Engineer: Here is the starting design, a nanobody against polyhydroxyalkanoic acid synthase from Methylobacterium, possibly a single domain of it.

Target: MAKPLVVVIPYQIGRAEARRRIDARLGQGRDLVQKAGLTMQDPVWDGDTLAFVVGAMGQTVTGTIAVDDEAARVEVKLPMLLGMFSGKVGQVIADKGGELFAA

Nanobody: EVQLVESGGGLVEAGGSLRLSCVASGLRIRLYNMAWFRQVPGQEREFVSHIEGNDGSTYYADSVKGRFTISRDNAKNAMYLQMNELKPDDTAVYYCAARLQIIGVNDRNLKYRFWGQGTQVTVSS

Predicted starting complex, target first:
């Protein structure tokens, strides 16, 4: 079974601004995924939760970004074969998320 | 600016108790994983205890389990370490630290982003 990786990224910018910054960066995110040789389906908002799907080496990685007033909760479901990378993936999400939501 | 300020260190006889405090500003401890580390000069920093931001779950190094208790007061934005049954081997500078919550991975290799200045604990025989 895939284990979810969850990163909580606090911010002071508020829900609306956090969502605006995520939307502004979707193109850049898609470009980075494609440069890494991966595929990405178009992300979809359901309320304040963005859902995304990335294809990697015959595996499917799914995730969500749930945005609230004081933090974003990023959840990523890594396939069991990719579980050894969860620590690094989590740290990258924390670093990049912290940068994205900096005041 | 984030600041973590430790207090409550001092000199105590073996078998005694101390309570350390860490007061945070510039971050809300409820949204972070908070930890205590300690360091003896010339040695690597040693993990002591942490408390998870999301649910308050606590974890302890084997060397302190049963003797030390980590707690927090979110309203005061403060974390505490109650240290009982102190031993000379507990002598160290104790540091408060904070990192983002990363759930579902082994915490040993995760980097703490914010650190306090430390408070000295000295346990005499």
């Amino acid at each position: 079974m895939a284990k979810p990786l969850v990163v909580v990224i606090p911010y002071q910018i508020g829900r609306a601004e956090a969502r605006r910054r995520i939307d502004a960066r979707l193109g850049q995110g898609r470009d980075l995924v494609q440069k890494a040789g991966l595929t990405m389906q178009d992300p979809v908002w359901d309320g304040d939760t963005l859902a995304f799907v990335v294809g990697a080496m015959g595996q499917t990685v799914t995730g969500t970004i749930a945005v609230d007033d004081e933090a974003a909760r990023v959840e990523v479901k890594l396939p069991m074969l990719l579980g050894m990378f969860s620590g690094k993936v989590g740290q990258v999400i924390a670093d990049k998320g912290g940068e994205l939501f900096a005041a | 600016e984030v600041q973590l300020v430790e207090s409550g260190g001092g000199l105590v006889e073996a078998g005694g108790s101390l309570r350390l405090s860490c007061v945070a500003s510039g971050l809300r401890i409820r949204l972070y994983n908070m930890a205590w580390f300690r360091q003896v000069p010339g040695q690597e920093r040693e993990f002591v205890s942490h408390i998870e931001g999301n649910d308050g779950s606590t974890y302890y190094a084997d060397s302190v389990k049963g003797r030390f208790t980590i707690s927090r007061d979110n309203a005061k934005n403060a974390m505490y370490l109650q240290m009982n049954e102190l031993k000379p081997d507990d002598t160290a500078v104790y540091y408060c630290a904070a990192r983002l919550q990363i759930i579902g991975v082994n915490d040993r290799n995760l980097k703490y982003r914010f650190w306090g200045q430390g408070t000295q604990v000295t346990v005499s025989s």

How does it sit?

Analyst: Every structure and outcome here comes from computation, and none from an assay. Numbering is sequential along each chain, not by an antibody scheme.

The binder's CDR3 runs along a target strand, with Gln101 and Ile103 forming backbone hydrogen bonds to target Val8 and Val6. Binder Leu100, Ile102 and Val105 reach a neighbouring helix. In CDR1, Leu31 and Tyr32 rest on target Pro10, while Arg28 and Arg30 form salt bridges with target Glu70. Each edit is made on the working design, the best so far, and compared with it.

Engineer: Any predicted binding benefit from I102T?

Analyst: None. It's a large predicted liability. Ile102 sits between target Val7 and Gly90, and with threonine the complex cannot be placed reliably. A smaller, polar side chain probably fills that nonpolar space poorly.

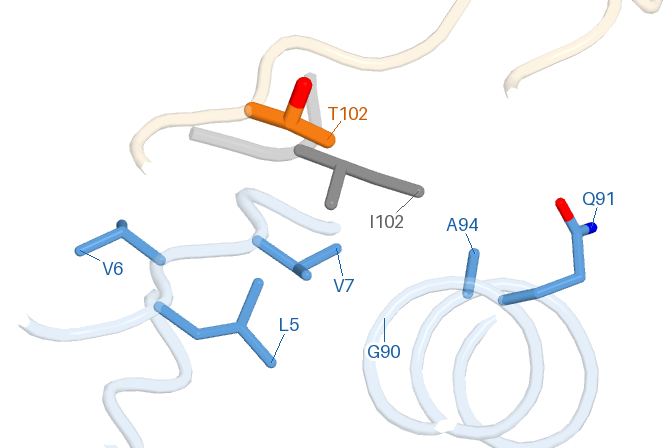
I102T near target Val7 and Gly90, with the old side chain gray, the new one orange and target residues blue. The close-ups each come from a single predicted structure, whose polar contacts are dashed; the discussion ignores those that don't recur across predictions.

Engineer: Judge the L31R variant: does predicted binding drop?

Analyst: No, it holds about steady. Arginine lies against target Pro10 as leucine does, plausibly using its hydrocarbon stem. Binder Leu100 and Ile102 gain packing, but Arg28's salt bridge, Tyr32's packing and Gln101's backbone bond go. We keep leucine.

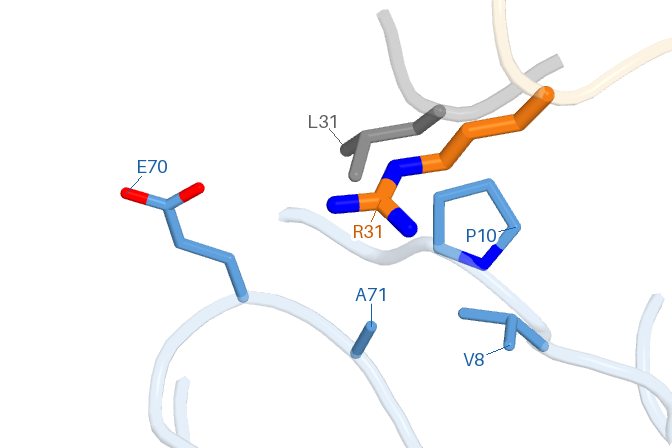
L31R with target Val8, Pro10 and Glu70.

Engineer: Can you tell me whether G104F improves or worsens predicted binding?

Analyst: It worsens the prediction greatly. Gly104 only grazes target Pro4 and Ser86, and phenylalanine leaves no dependable pose. The ring may be too bulky here.

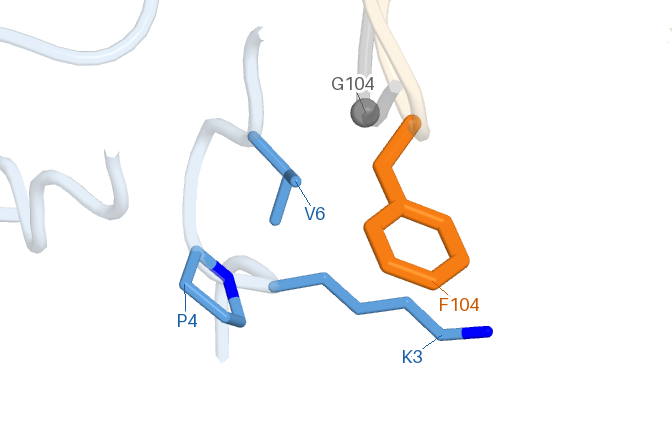
G104F with target Lys3, Pro4 and Val6.

Engineer: Is any benefit expected from L110I?

Analyst: No benefit, no harm in the model. Leu110 brushes target Gly87 and Gln91, and isoleucine brushes only Gln91. Such light contact seems indifferent to the branching, and leucine stays.

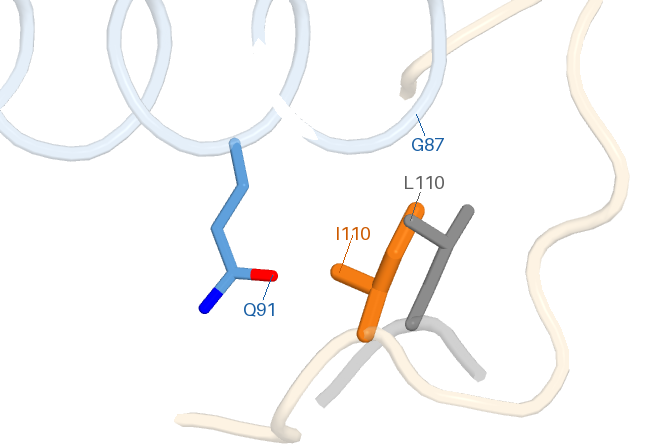
L110I with target Gly87 and Gln91.

Engineer: Does modelled binding drop with V105Y?

Analyst: Yes, the prediction drops. Valine nestles against Ser86 and Gly87 on the target helix, whereas tyrosine gives no trustworthy pose. So close to the helix, a compact side chain probably fits better.

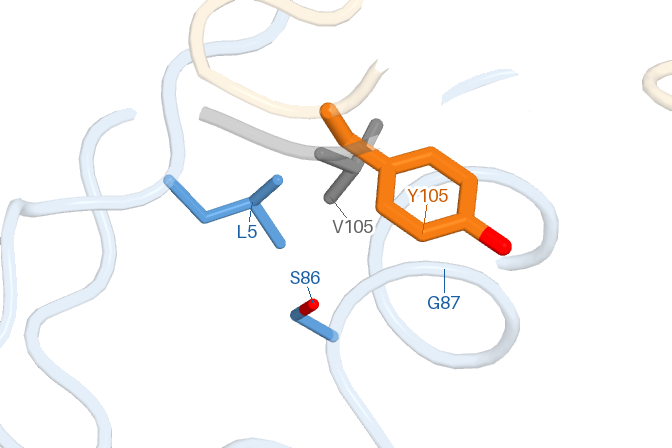
V105Y with target Leu5, Ser86 and Gly87.

Engineer: Does L31I improve or worsen the prediction?

Analyst: Worsens it. Isoleucine still meets target Pro10, and binder Ile102 gains target Leu5, but Gln101 loses both its backbone bond and its packing with target Val8. Branching next to the backbone, which leucine and arginine lack, may shift the fit.

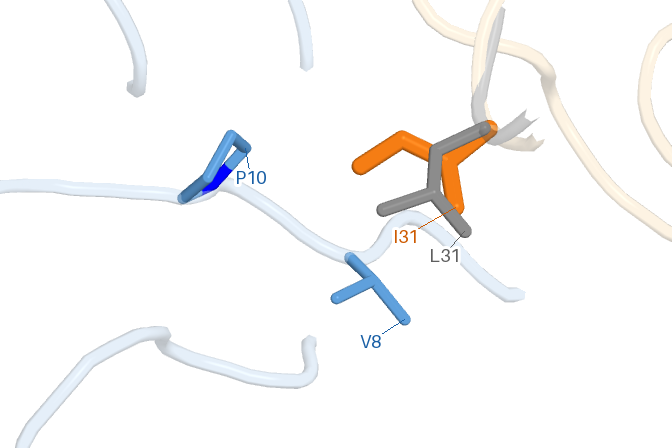
L31I near target Val8 and Pro10, with the old binder laid onto the new pose.

Engineer: Any computed benefit from Y32N?

Analyst: None, and the predicted cost is large. Tyr32 rests against target Pro10, and asparagine yields no reliable complex. Aromatic rings pair well with proline, and a short amide probably cannot replace that surface.

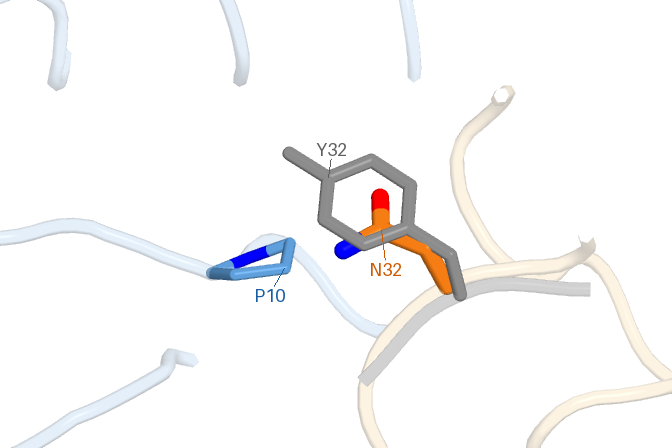
Y32N with target Pro10.

Engineer: Judge G104N: does predicted binding drop?

Analyst: No, the prediction climbs sharply. Where glycine hardly reaches the target, asparagine leans on target Lys3 and hydrogen bonds to the backbone of Pro4. Binder Ile102 also gains target Gln91. A modest polar group seems to suit this spot, where phenylalanine's bulk does not. G104N enters the working design.

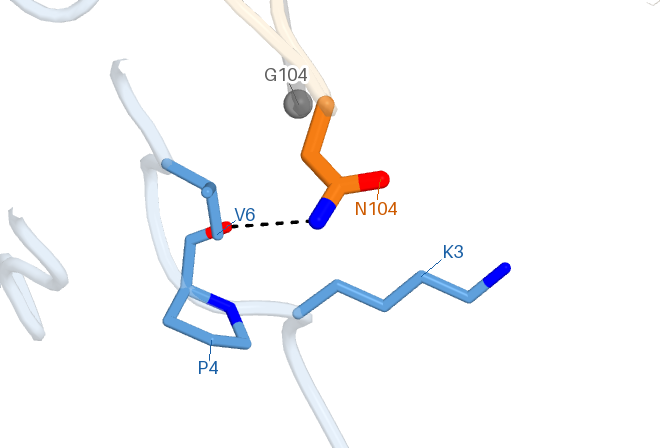
G104N with target Lys3, Pro4 and Val6.

Engineer: Is I103Q predicted to improve or worsen binding?

Analyst: To worsen it, by a lot. Glutamine keeps isoleucine's backbone bond and packing with target Val6, and binder Asn106 even gains hydrogen bonds to target Gly83 and Ser86. The contacts don't explain the loss, though a polar amide may be a poor neighbour for valine.

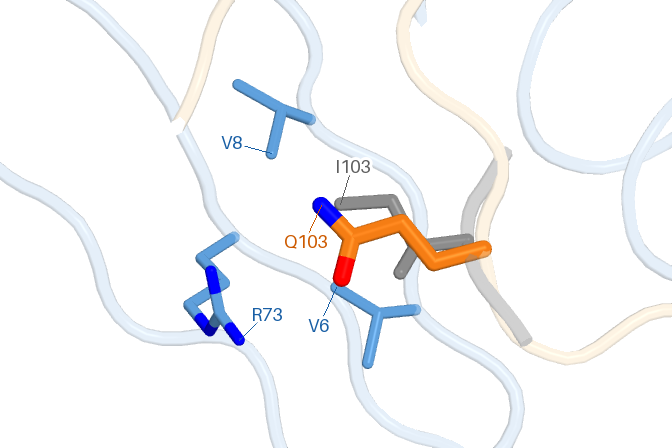
I103Q with target Val6, Val8 and Arg73.

Engineer: Any predicted benefit from I102L?

Analyst: None. It's a major liability in the model. Leucine keeps target Val7 and Gly90 but loses Gln91. Binder Asn106 gains a bond to target Ser86, while Val105 loses its packing there and Lys111 its bond to target Gln91. With threonine also faring badly, the site appears to need both isoleucine's shape and its nonpolar character.

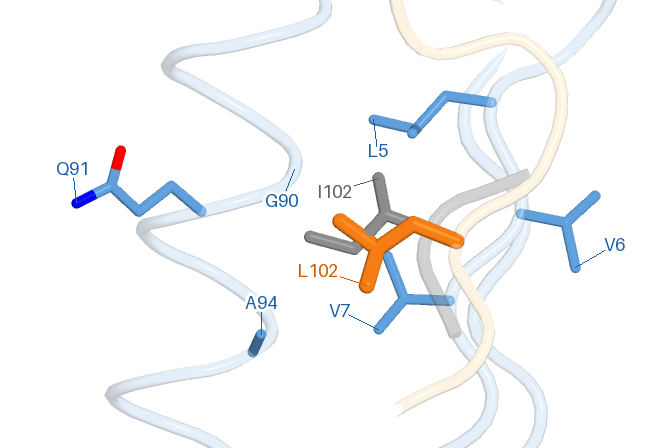
I102L with target Val7, Gly90, Gln91 and Ala94.

Engineer: Does computed binding drop with R28S?

Analyst: Yes, the prediction falls. Arg28 lies against target Glu70, forms a salt bridge with it and hydrogen bonds to the backbone of target Tyr11. Serine only skims Glu70, presumably lacking the reach and the charge.

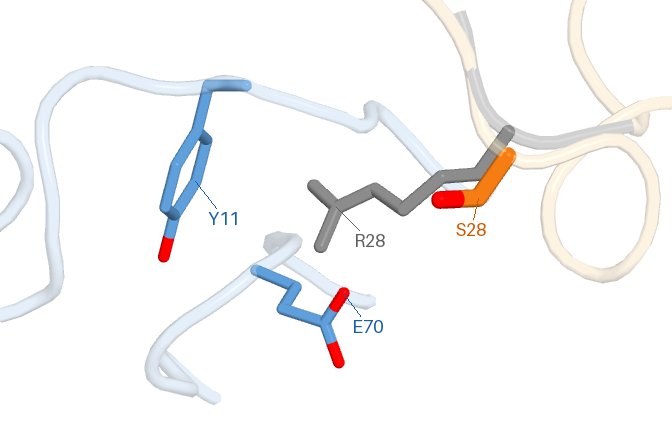
R28S with target Tyr11 and Glu70.

Engineer: Which way does I103G move predicted binding?

Analyst: Far down. Ile103 bonds to and packs against target Val6, and glycine leaves the pose uncertain. Glycine could make the same backbone bond, but it has no side chain to pack and probably loosens the strand.

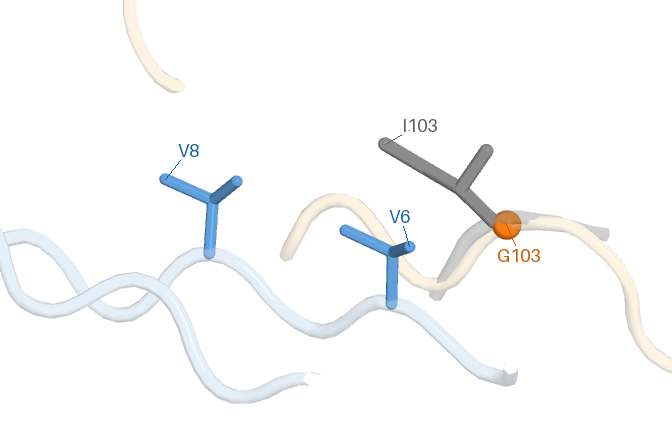
I103G with target Val6 and Val8.

Engineer: Is any benefit expected from R30S?

Analyst: None. It's a large predicted liability. Arg30's salt bridge with target Glu70 goes, serine finds no lasting contact, and binder Gln101 stops packing against target Val8. The harm may therefore extend beyond the lost charge pair.

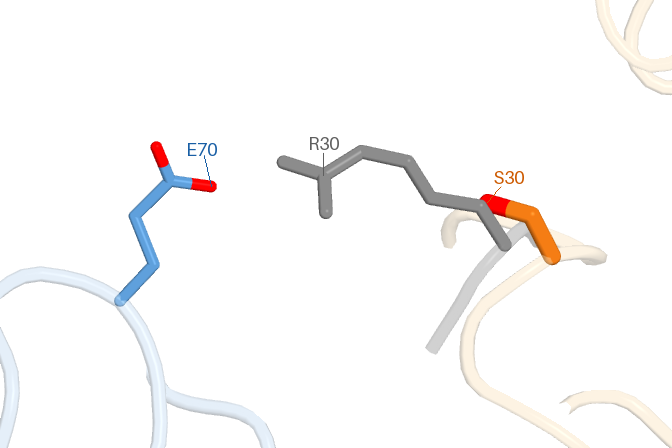
R30S with target Glu70.

Engineer: Judge G26V: does modelled binding drop?

Analyst: No, it stays about level. Gly26 grazes target Gln12, and valine makes no consistent contact. Binder Leu27 gains target Pro10, Tyr11 and Gln12, while Arg30's salt bridge, Tyr32's packing and Gln101's backbone bond are lost. These changes may cancel out. Glycine stays.

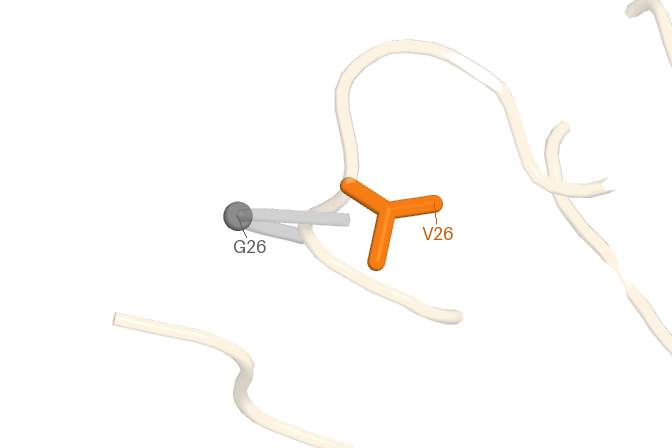
G26V with the old binder laid onto the new pose and no target residue close enough to draw.

Engineer: Does L100Y improve or worsen predicted binding?

Analyst: Improves it. Tyrosine keeps leucine's contacts with target Ile9, Pro10 and Ala94, and extends to Gly98. The broader ring probably covers more of the surface between strand and helix. L100Y joins G104N in the working design.

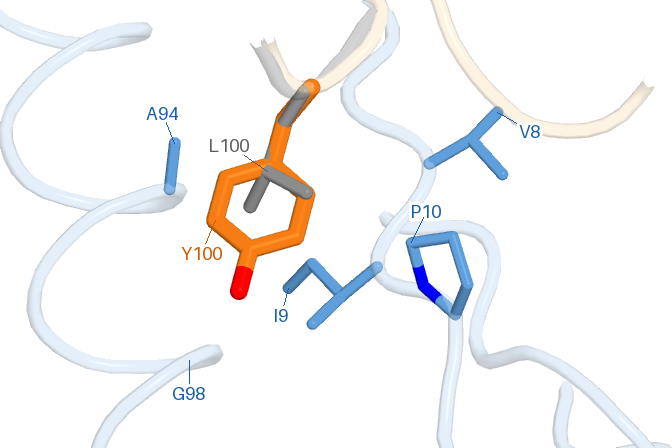
L100Y with target Val8, Ile9, Pro10, Ala94 and Gly98.

Engineer: Any computed benefit from I103F?

Analyst: Yes, a predicted benefit. Phenylalanine keeps the backbone bond and packing with target Val6, although binder Tyr100 loses target Gly98. No new contact accounts for the gain, but the glutamine and glycine results also suggest a preference for nonpolar bulk. I103F is carried forward.

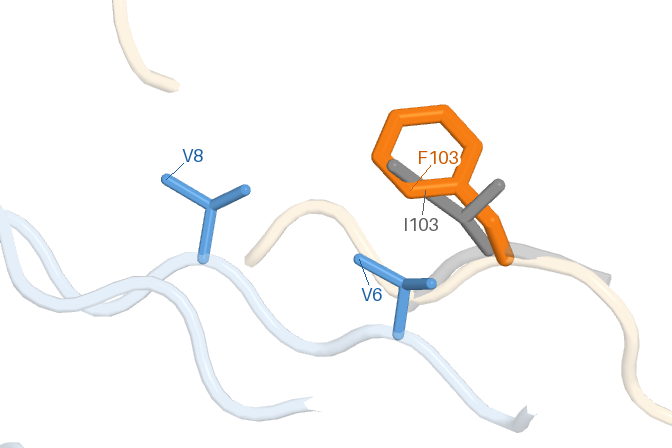
I103F with target Val6 and Val8.

Engineer: Does predicted binding drop with D107E?

Analyst: No, it barely moves. Asp107 hydrogen bonds to the backbone of target Ser86, Gly87 and Lys88 and lies against Gly87, while the longer glutamate holds no stable contact. The contacts don't explain why that costs so little. We keep aspartate.

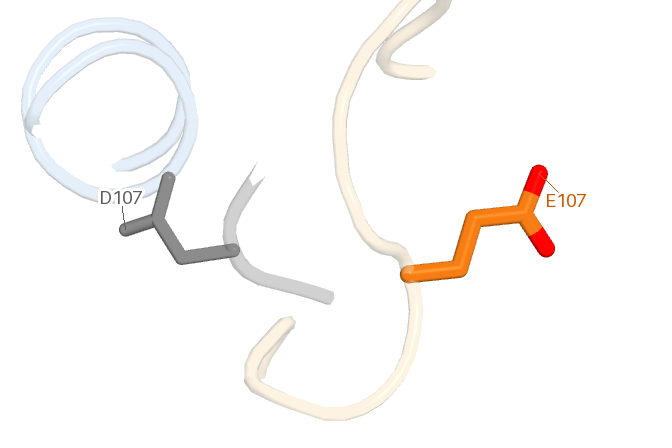
D107E with the old binder laid onto the new pose and no target residue close enough to draw.

Engineer: Can you tell me whether N106Q improves or worsens the prediction?

Analyst: Neither; it looks neutral. Asn106 touches target Gly83 and bonds to its backbone. Glutamine moves that bond to target Met84, touches both residues and keeps the backbone bond to target Ser86. One amide seems to serve as well as the other, so asparagine stays.

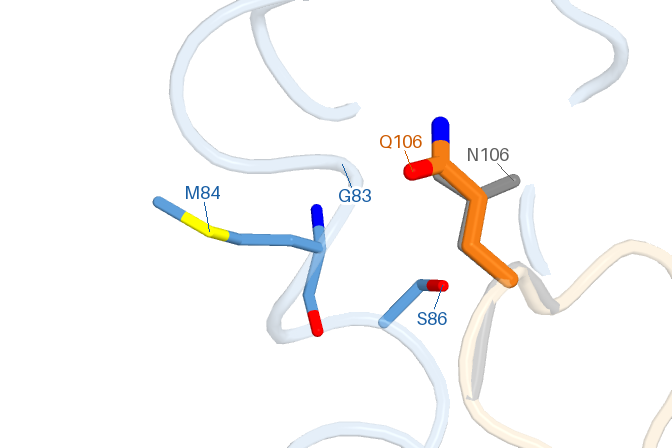
N106Q with target Gly83, Met84 and Ser86.

Engineer: Which design is best overall?

Analyst: The one carrying G104N, L100Y and I103F. It is predicted to bind far better than the start, with a confidently modelled interface.

Final sequence: EVQLVESGGGLVEAGGSLRLSCVASGLRIRLYNMAWFRQVPGQEREFVSHIEGNDGSTYYADSVKGRFTISRDNAKNAMYLQMNELKPDDTAVYYCAARYQIFNVNDRNLKYRFWGQGTQVTVSS

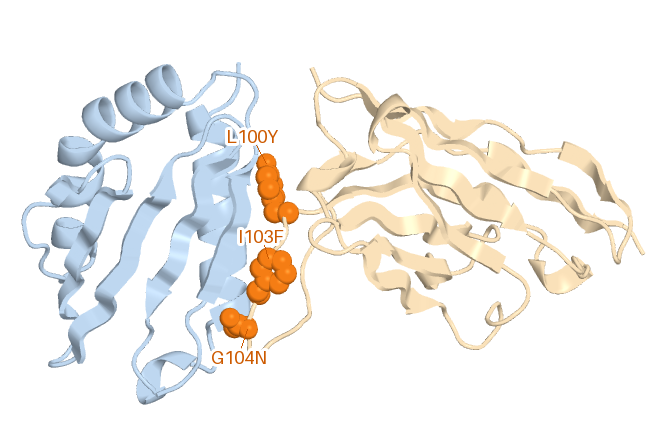
The final complex, with the target pale blue, the binder pale orange and side chains that differ from the start as orange spheres.

Engineer: What does this target want from a binder?

Analyst: The predictions favor a CDR3 that pairs with target Val8 and Val6 through the backbone of binder positions 101 and 103. Along that stretch they favor tyrosine at 100 against target Pro10 and Ala94, isoleucine at 102 between strand and helix, and a large nonpolar side chain such as phenylalanine at 103. Asparagine at 104 reaches the backbone of target Pro4, and compact valine at 105 fits against the helix.

In the binder's CDR1, they favor arginines at 28 and 30 facing target Glu70, with Tyr32 and either leucine or arginine at 31 against target Pro10. Binder positions 26, 106, 107 and 110 tolerate the single edits tried at each.

The predictions argue against large rings at 104 and 105, threonine or even leucine at 102, glutamine or glycine at 103, isoleucine at 31, and short polar replacements at 28, 30 or 32.